# Nanobody substitutions against thioredoxin

The target is thioredoxin from Eubacteriales: MKYLTITTETFQDVLDKADKPVLIDFWASWCGPCRMLGPVVEELAEKHSDKVIVGKVNVDEEPELAAKFNVMTIPTLIVFKDGQVTNTSVGVKTEQEILDLL

The starting nanobody, numbered sequentially along its chain: QVQLVESGGGLVQAGGSLRLSCAASGNLRNILIMGWYRQTPGSQRELVATIEVEGGDFAGNTNYVDSVKGRFTISGDNAKNTVYLQMSSLKPEDTAVYYCNLRKLNVEEGAVYLYWGQGTQVTVSS

All structures and binding effects described here are predictions, not measurements.

## Mutant 1

L105->Y + Y113->H is predicted to be strongly deleterious. In the reference, the starting nanobody, these CDR3 residues rest against target P33 and T73, respectively. The mutant cannot be placed reliably on the target, so its new contacts are unknown.

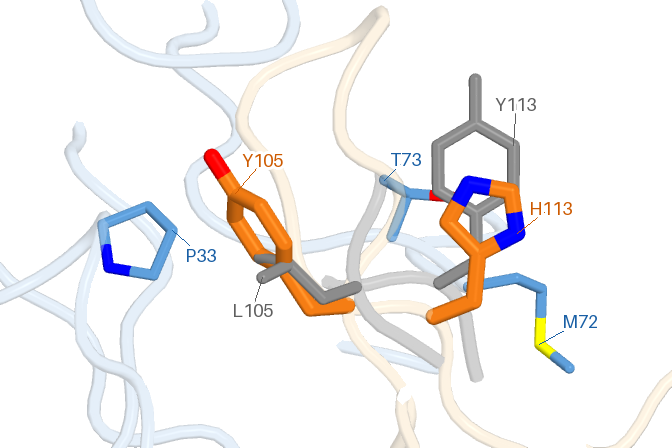
Y113->H and L105->Y near target P33, M72 and T73, with old side chains gray, new ones orange and target residues blue. Dashes in these pictures mark polar contacts in a single prediction; the text goes by what most predictions agree on, which may be fewer bonds.

## Mutant 2

With R103->V + G110->Y + L114->Y, predicted affinity decreases sharply. In the reference, R103 and L114 lie against target W30, while the backbones of G110 and L114 hydrogen-bond to those of target V92 and M72. No dependable binding mode emerges, and any of the three changes could be responsible.

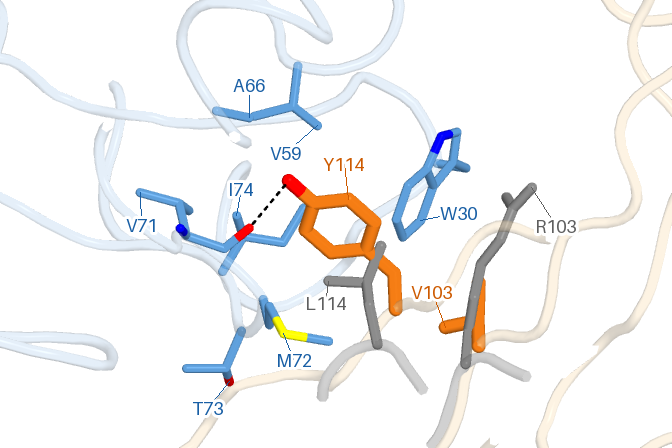
L114->Y and R103->V near target W30, M72 and I74.

## Mutant 3

E109->T + G110->D + L114->V is predicted to destabilize the complex greatly. The original E109 and G110 both bond to the backbone of target V92. The mutant's position is uncertain, but threonine and valine branch close to the main chain and might distort a loop held by backbone bonds.

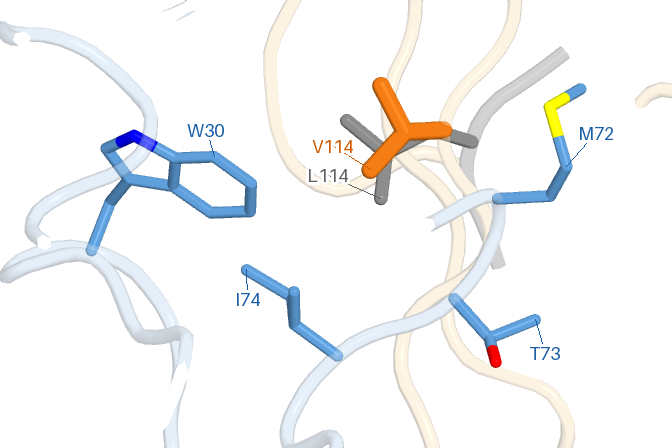
L114->V beside target W30, M72, T73 and I74.

## Mutant 4

E109->W + V112->Y is predicted to be very harmful. Binder V112 normally nestles against W30, C31 and P33 of thioredoxin's redox-active motif and bonds to the backbone of target I74. Tyrosine may be too large there, though the mutant yields no trustworthy pose and tryptophan could also contribute.

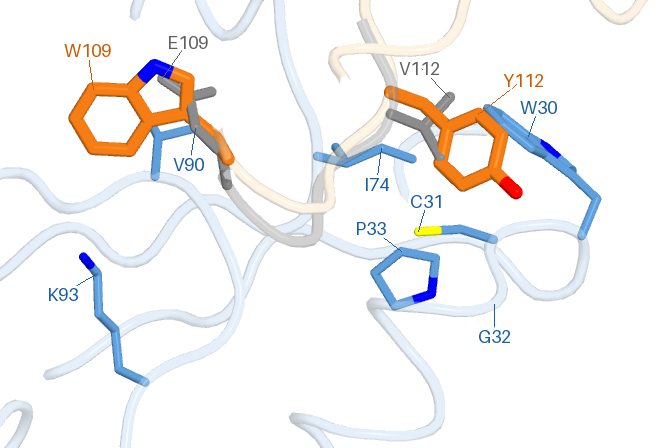
V112->Y and E109->W near target W30, P33 and V90.

## Mutant 5

For G110->A + V112->K + L114->I, predicted affinity falls steeply. All three positions supply backbone hydrogen bonds in the reference. Lysine would bring a charge into valine's nonpolar niche, a plausible cost that the uncertain structure cannot confirm.

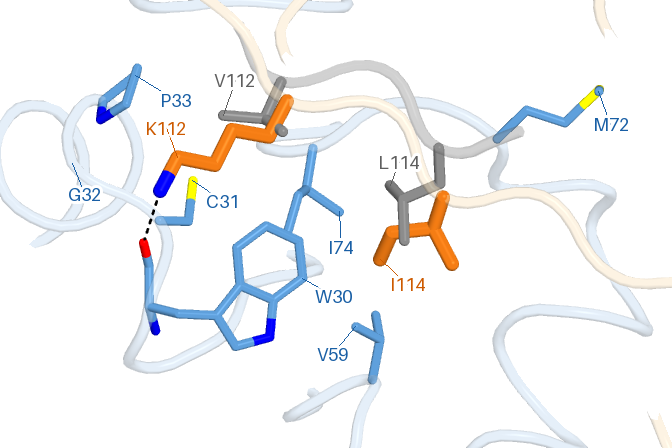
V112->K and L114->I near target W30, C31, P33 and M72.

## Mutant 6

L105->F + V112->I is predicted to be highly deleterious. Both original residues touch target P33, and both replacements are larger but still hydrophobic. The mutant finds no convincing placement, perhaps because space around that proline is limited.

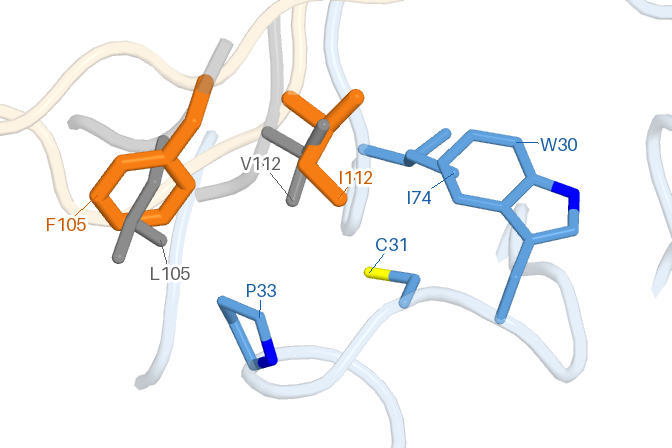
V112->I and L105->F near target W30, C31 and P33.

## Mutant 7

A large decrease in predicted affinity follows R103->I + L114->V. Arginine and leucine both lean on target W30 in the reference. Their shorter replacements may cover the indole ring poorly, but there is no reliable complex to inspect.

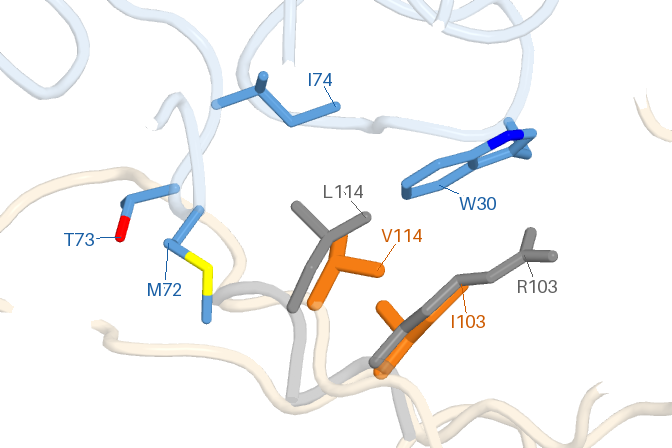
L114->V and R103->I near target W30 and M72.

## Mutant 8

L105->Y + A111->W is predicted to destabilize the complex severely. Binder A111 only grazes its target neighbours, including T73, P75 and G91, which need not mean that a tryptophan fits. The pose is again unresolved, and L105->Y, shared with mutant 1, is equally suspect.

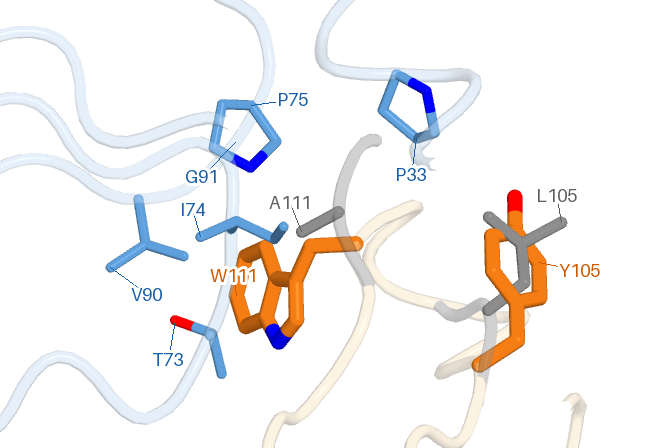
A111->W and L105->Y near target P33, T73, P75 and G91.

## Mutant 9

E109->L + Y113->H is predicted to be strongly beneficial, and this mutant becomes the reference. L109 trades the backbone bond to target V92 for a hydrophobic contact with V90. H113 stays against target T73 and now hydrogen-bonds to it.

Leucine suits a valine neighbour, and histidine suits threonine's hydroxyl, but their contributions cannot be separated. Since mutant 1 also carries H113, its loss may stem from L105->Y.

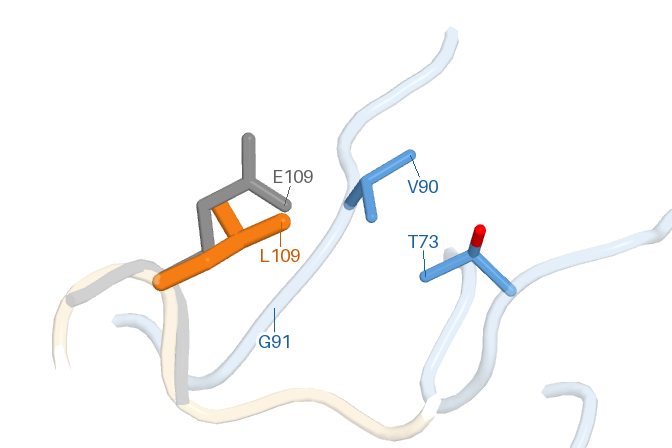
E109->L near target T73, V90 and G91.

## Mutant 10

L109->F + L114->K is predicted to be very harmful. In the new reference, L109 meets target V90, and L114 sits among target W30, M72, T73 and I74. That largely nonpolar setting probably disfavors lysine, although the mutant's own binding mode is undetermined.

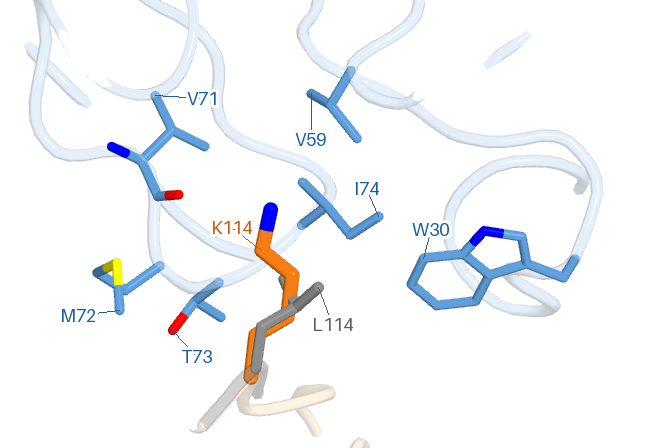
L114->K near target W30, M72 and I74, with the mutant overlaid on the reference pose.

## Mutant 11

With I33->L + G110->Y, predicted affinity decreases markedly. Position 33, in CDR1, loses its faint touch on target W30. Y110 keeps the backbone bond to target V92 and adds side-chain contact there, but L109 leaves target V90 and framework W116 leaves target M72. The bulky ring may gain its contact by displacing the loop.

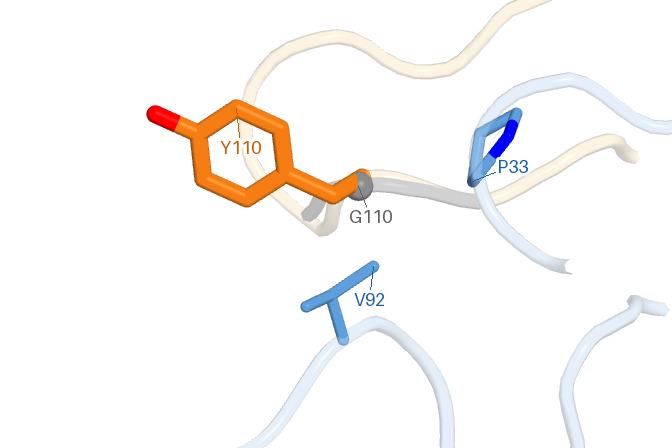
G110->Y beside target P33 and V92.

## Mutant 12

I31->V + E108->P + G110->N is predicted to be deleterious. Binder positions 31 and 108 make no lasting target contact before or after. N110 retains the backbone bond to target V92 and settles against both V92 and P33.

H113 shifts its packing from target T73 to M72 and bonds to the M72 backbone, while L109 loses target V90 and L114 loses its packing with M72. Proline might constrain the loop unfavorably, but the contacts single out no cause.

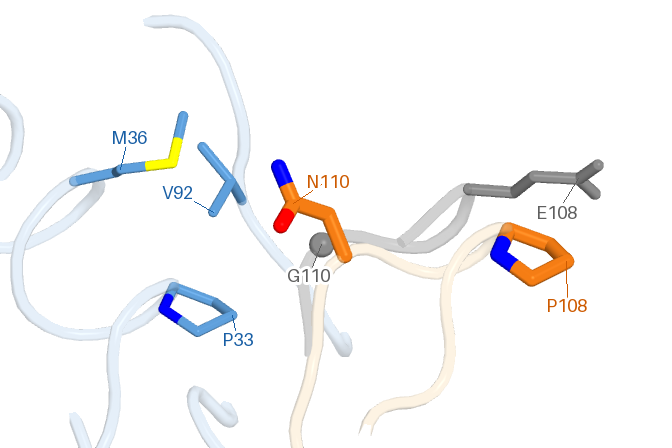
G110->N and E108->P near target P33, M36 and V92.

## Mutant 13

I33->S + E52->D + G110->N is predicted to be helpful, and all three substitutions pass into the reference. Neither S33 nor D52, in CDR2, holds a persistent target contact. N110 and H113 behave as in mutant 12, and framework Y37 gains a hydrogen bond to target D60. L105 loosens from target P33, and L109 from V90.

Mutants 12 and 13 share N110 yet move in opposite directions, so the accompanying substitutions evidently matter, even without touching the target.

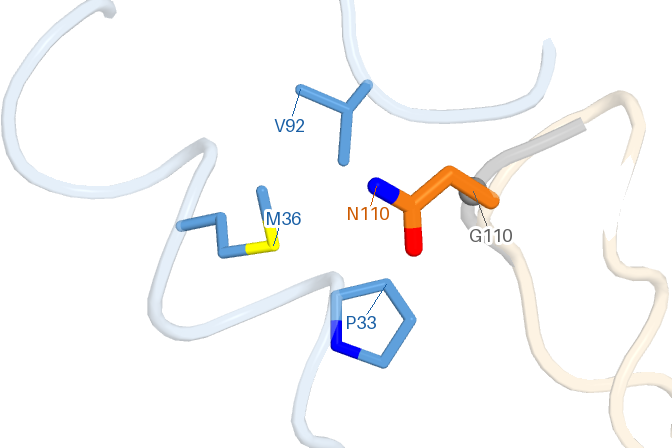
G110->N beside target P33, M36 and V92.

## Mutant 14

R103->G + L109->F + L114->I is predicted to destabilize the complex substantially. Glycine gives up most of arginine's contact with target W30. F109 merely brushes target G91, whereas L109 in this reference bonds to the V92 backbone. I114 keeps its target contacts and adds I74, while binder S33 and L105 reach target W30 and P33, respectively. These gains apparently cannot offset the losses.

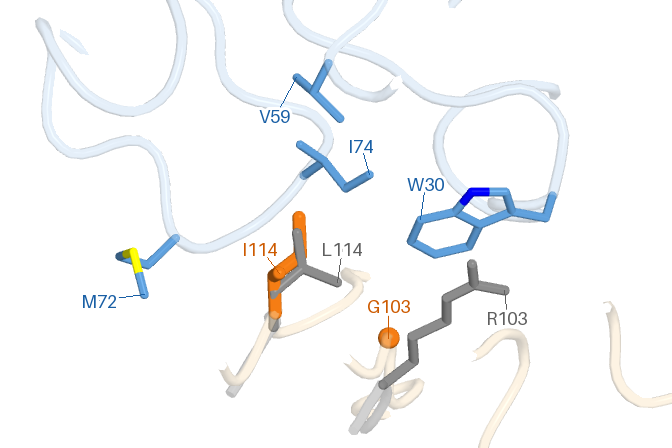
L114->I and R103->G near target W30, M72 and I74.

## Mutant 15

For R103->K + L105->N + L114->F, predicted affinity drops sharply. K103 still meets target W30, and N105 loses only a marginal touch on target P33. F114 keeps leucine's interactions and extends along target V71 through I74. The contacts do not explain the loss, and the broader footprint is no guarantee of a better fit.

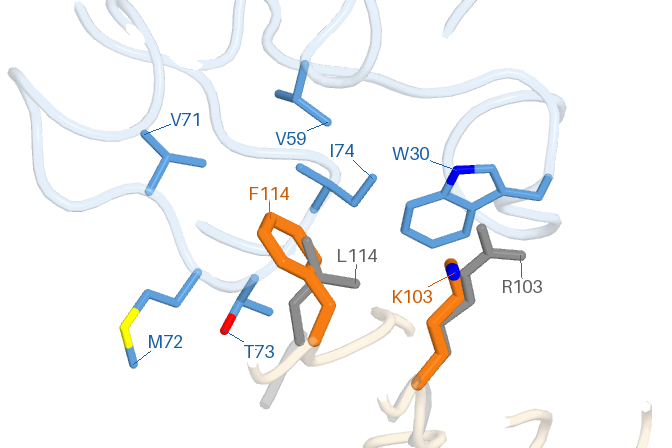
L114->F and R103->K near target W30, V71, M72 and I74.

## Mutant 16

A111->V + H113->N + L114->V is predicted to be highly harmful. V111 presses against target T73, and V114 preserves leucine's contacts. N113 still bonds to target T73 but loses histidine's packing and hydrogen bond with M72. L105 regains target P33, while N110 lets go of V92, suggesting that the loop has slipped.

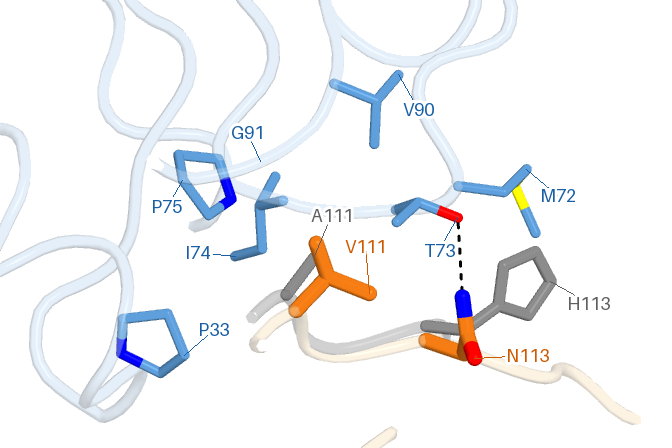
A111->V and H113->N near target M72, T73 and G91.

## What this target wants from a binder

Mutant 13 is the best design overall, with much higher predicted affinity than the start and a confidently modelled interface. It carries I33->S + E52->D + E109->L + G110->N + Y113->H.

Its sequence is: QVQLVESGGGLVQAGGSLRLSCAASGNLRNILSMGWYRQTPGSQRELVATIDVEGGDFAGNTNYVDSVKGRFTISGDNAKNTVYLQMSSLKPEDTAVYYCNLRKLNVELNAVHLYWGQGTQVTVSS

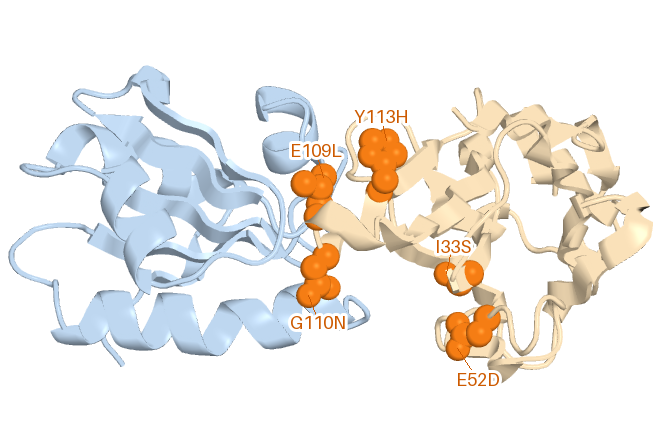
The whole final complex, with the target pale blue, the nanobody pale orange and side chains that differ from the start as orange spheres.

The predictions favor a CDR3 that pairs backbone to backbone with the target: L109 and N110 with V92, V112 with I74, and L114 with M72. The framework supports it, with Y37 bonding to target D60, Q44 to the backbones of target E61 and E64, and R45 resting on target P63.

The favored side chains are a long arginine at 103 and leucine at 114 against target W30, and a compact valine at 112 against target W30 and P33. Histidine at 113 offers both packing and hydrogen bonding at target M72 and T73. Leucine suits 109, and asparagine suits 110 in the company of binder S33 and D52.

The predictions argue against aromatic residues at 105 and 109 through 112, lysine at 112 or 114, and even conservative replacements of R103, V112 or L114. Because every mutant combines substitutions, these preferences remain inferences.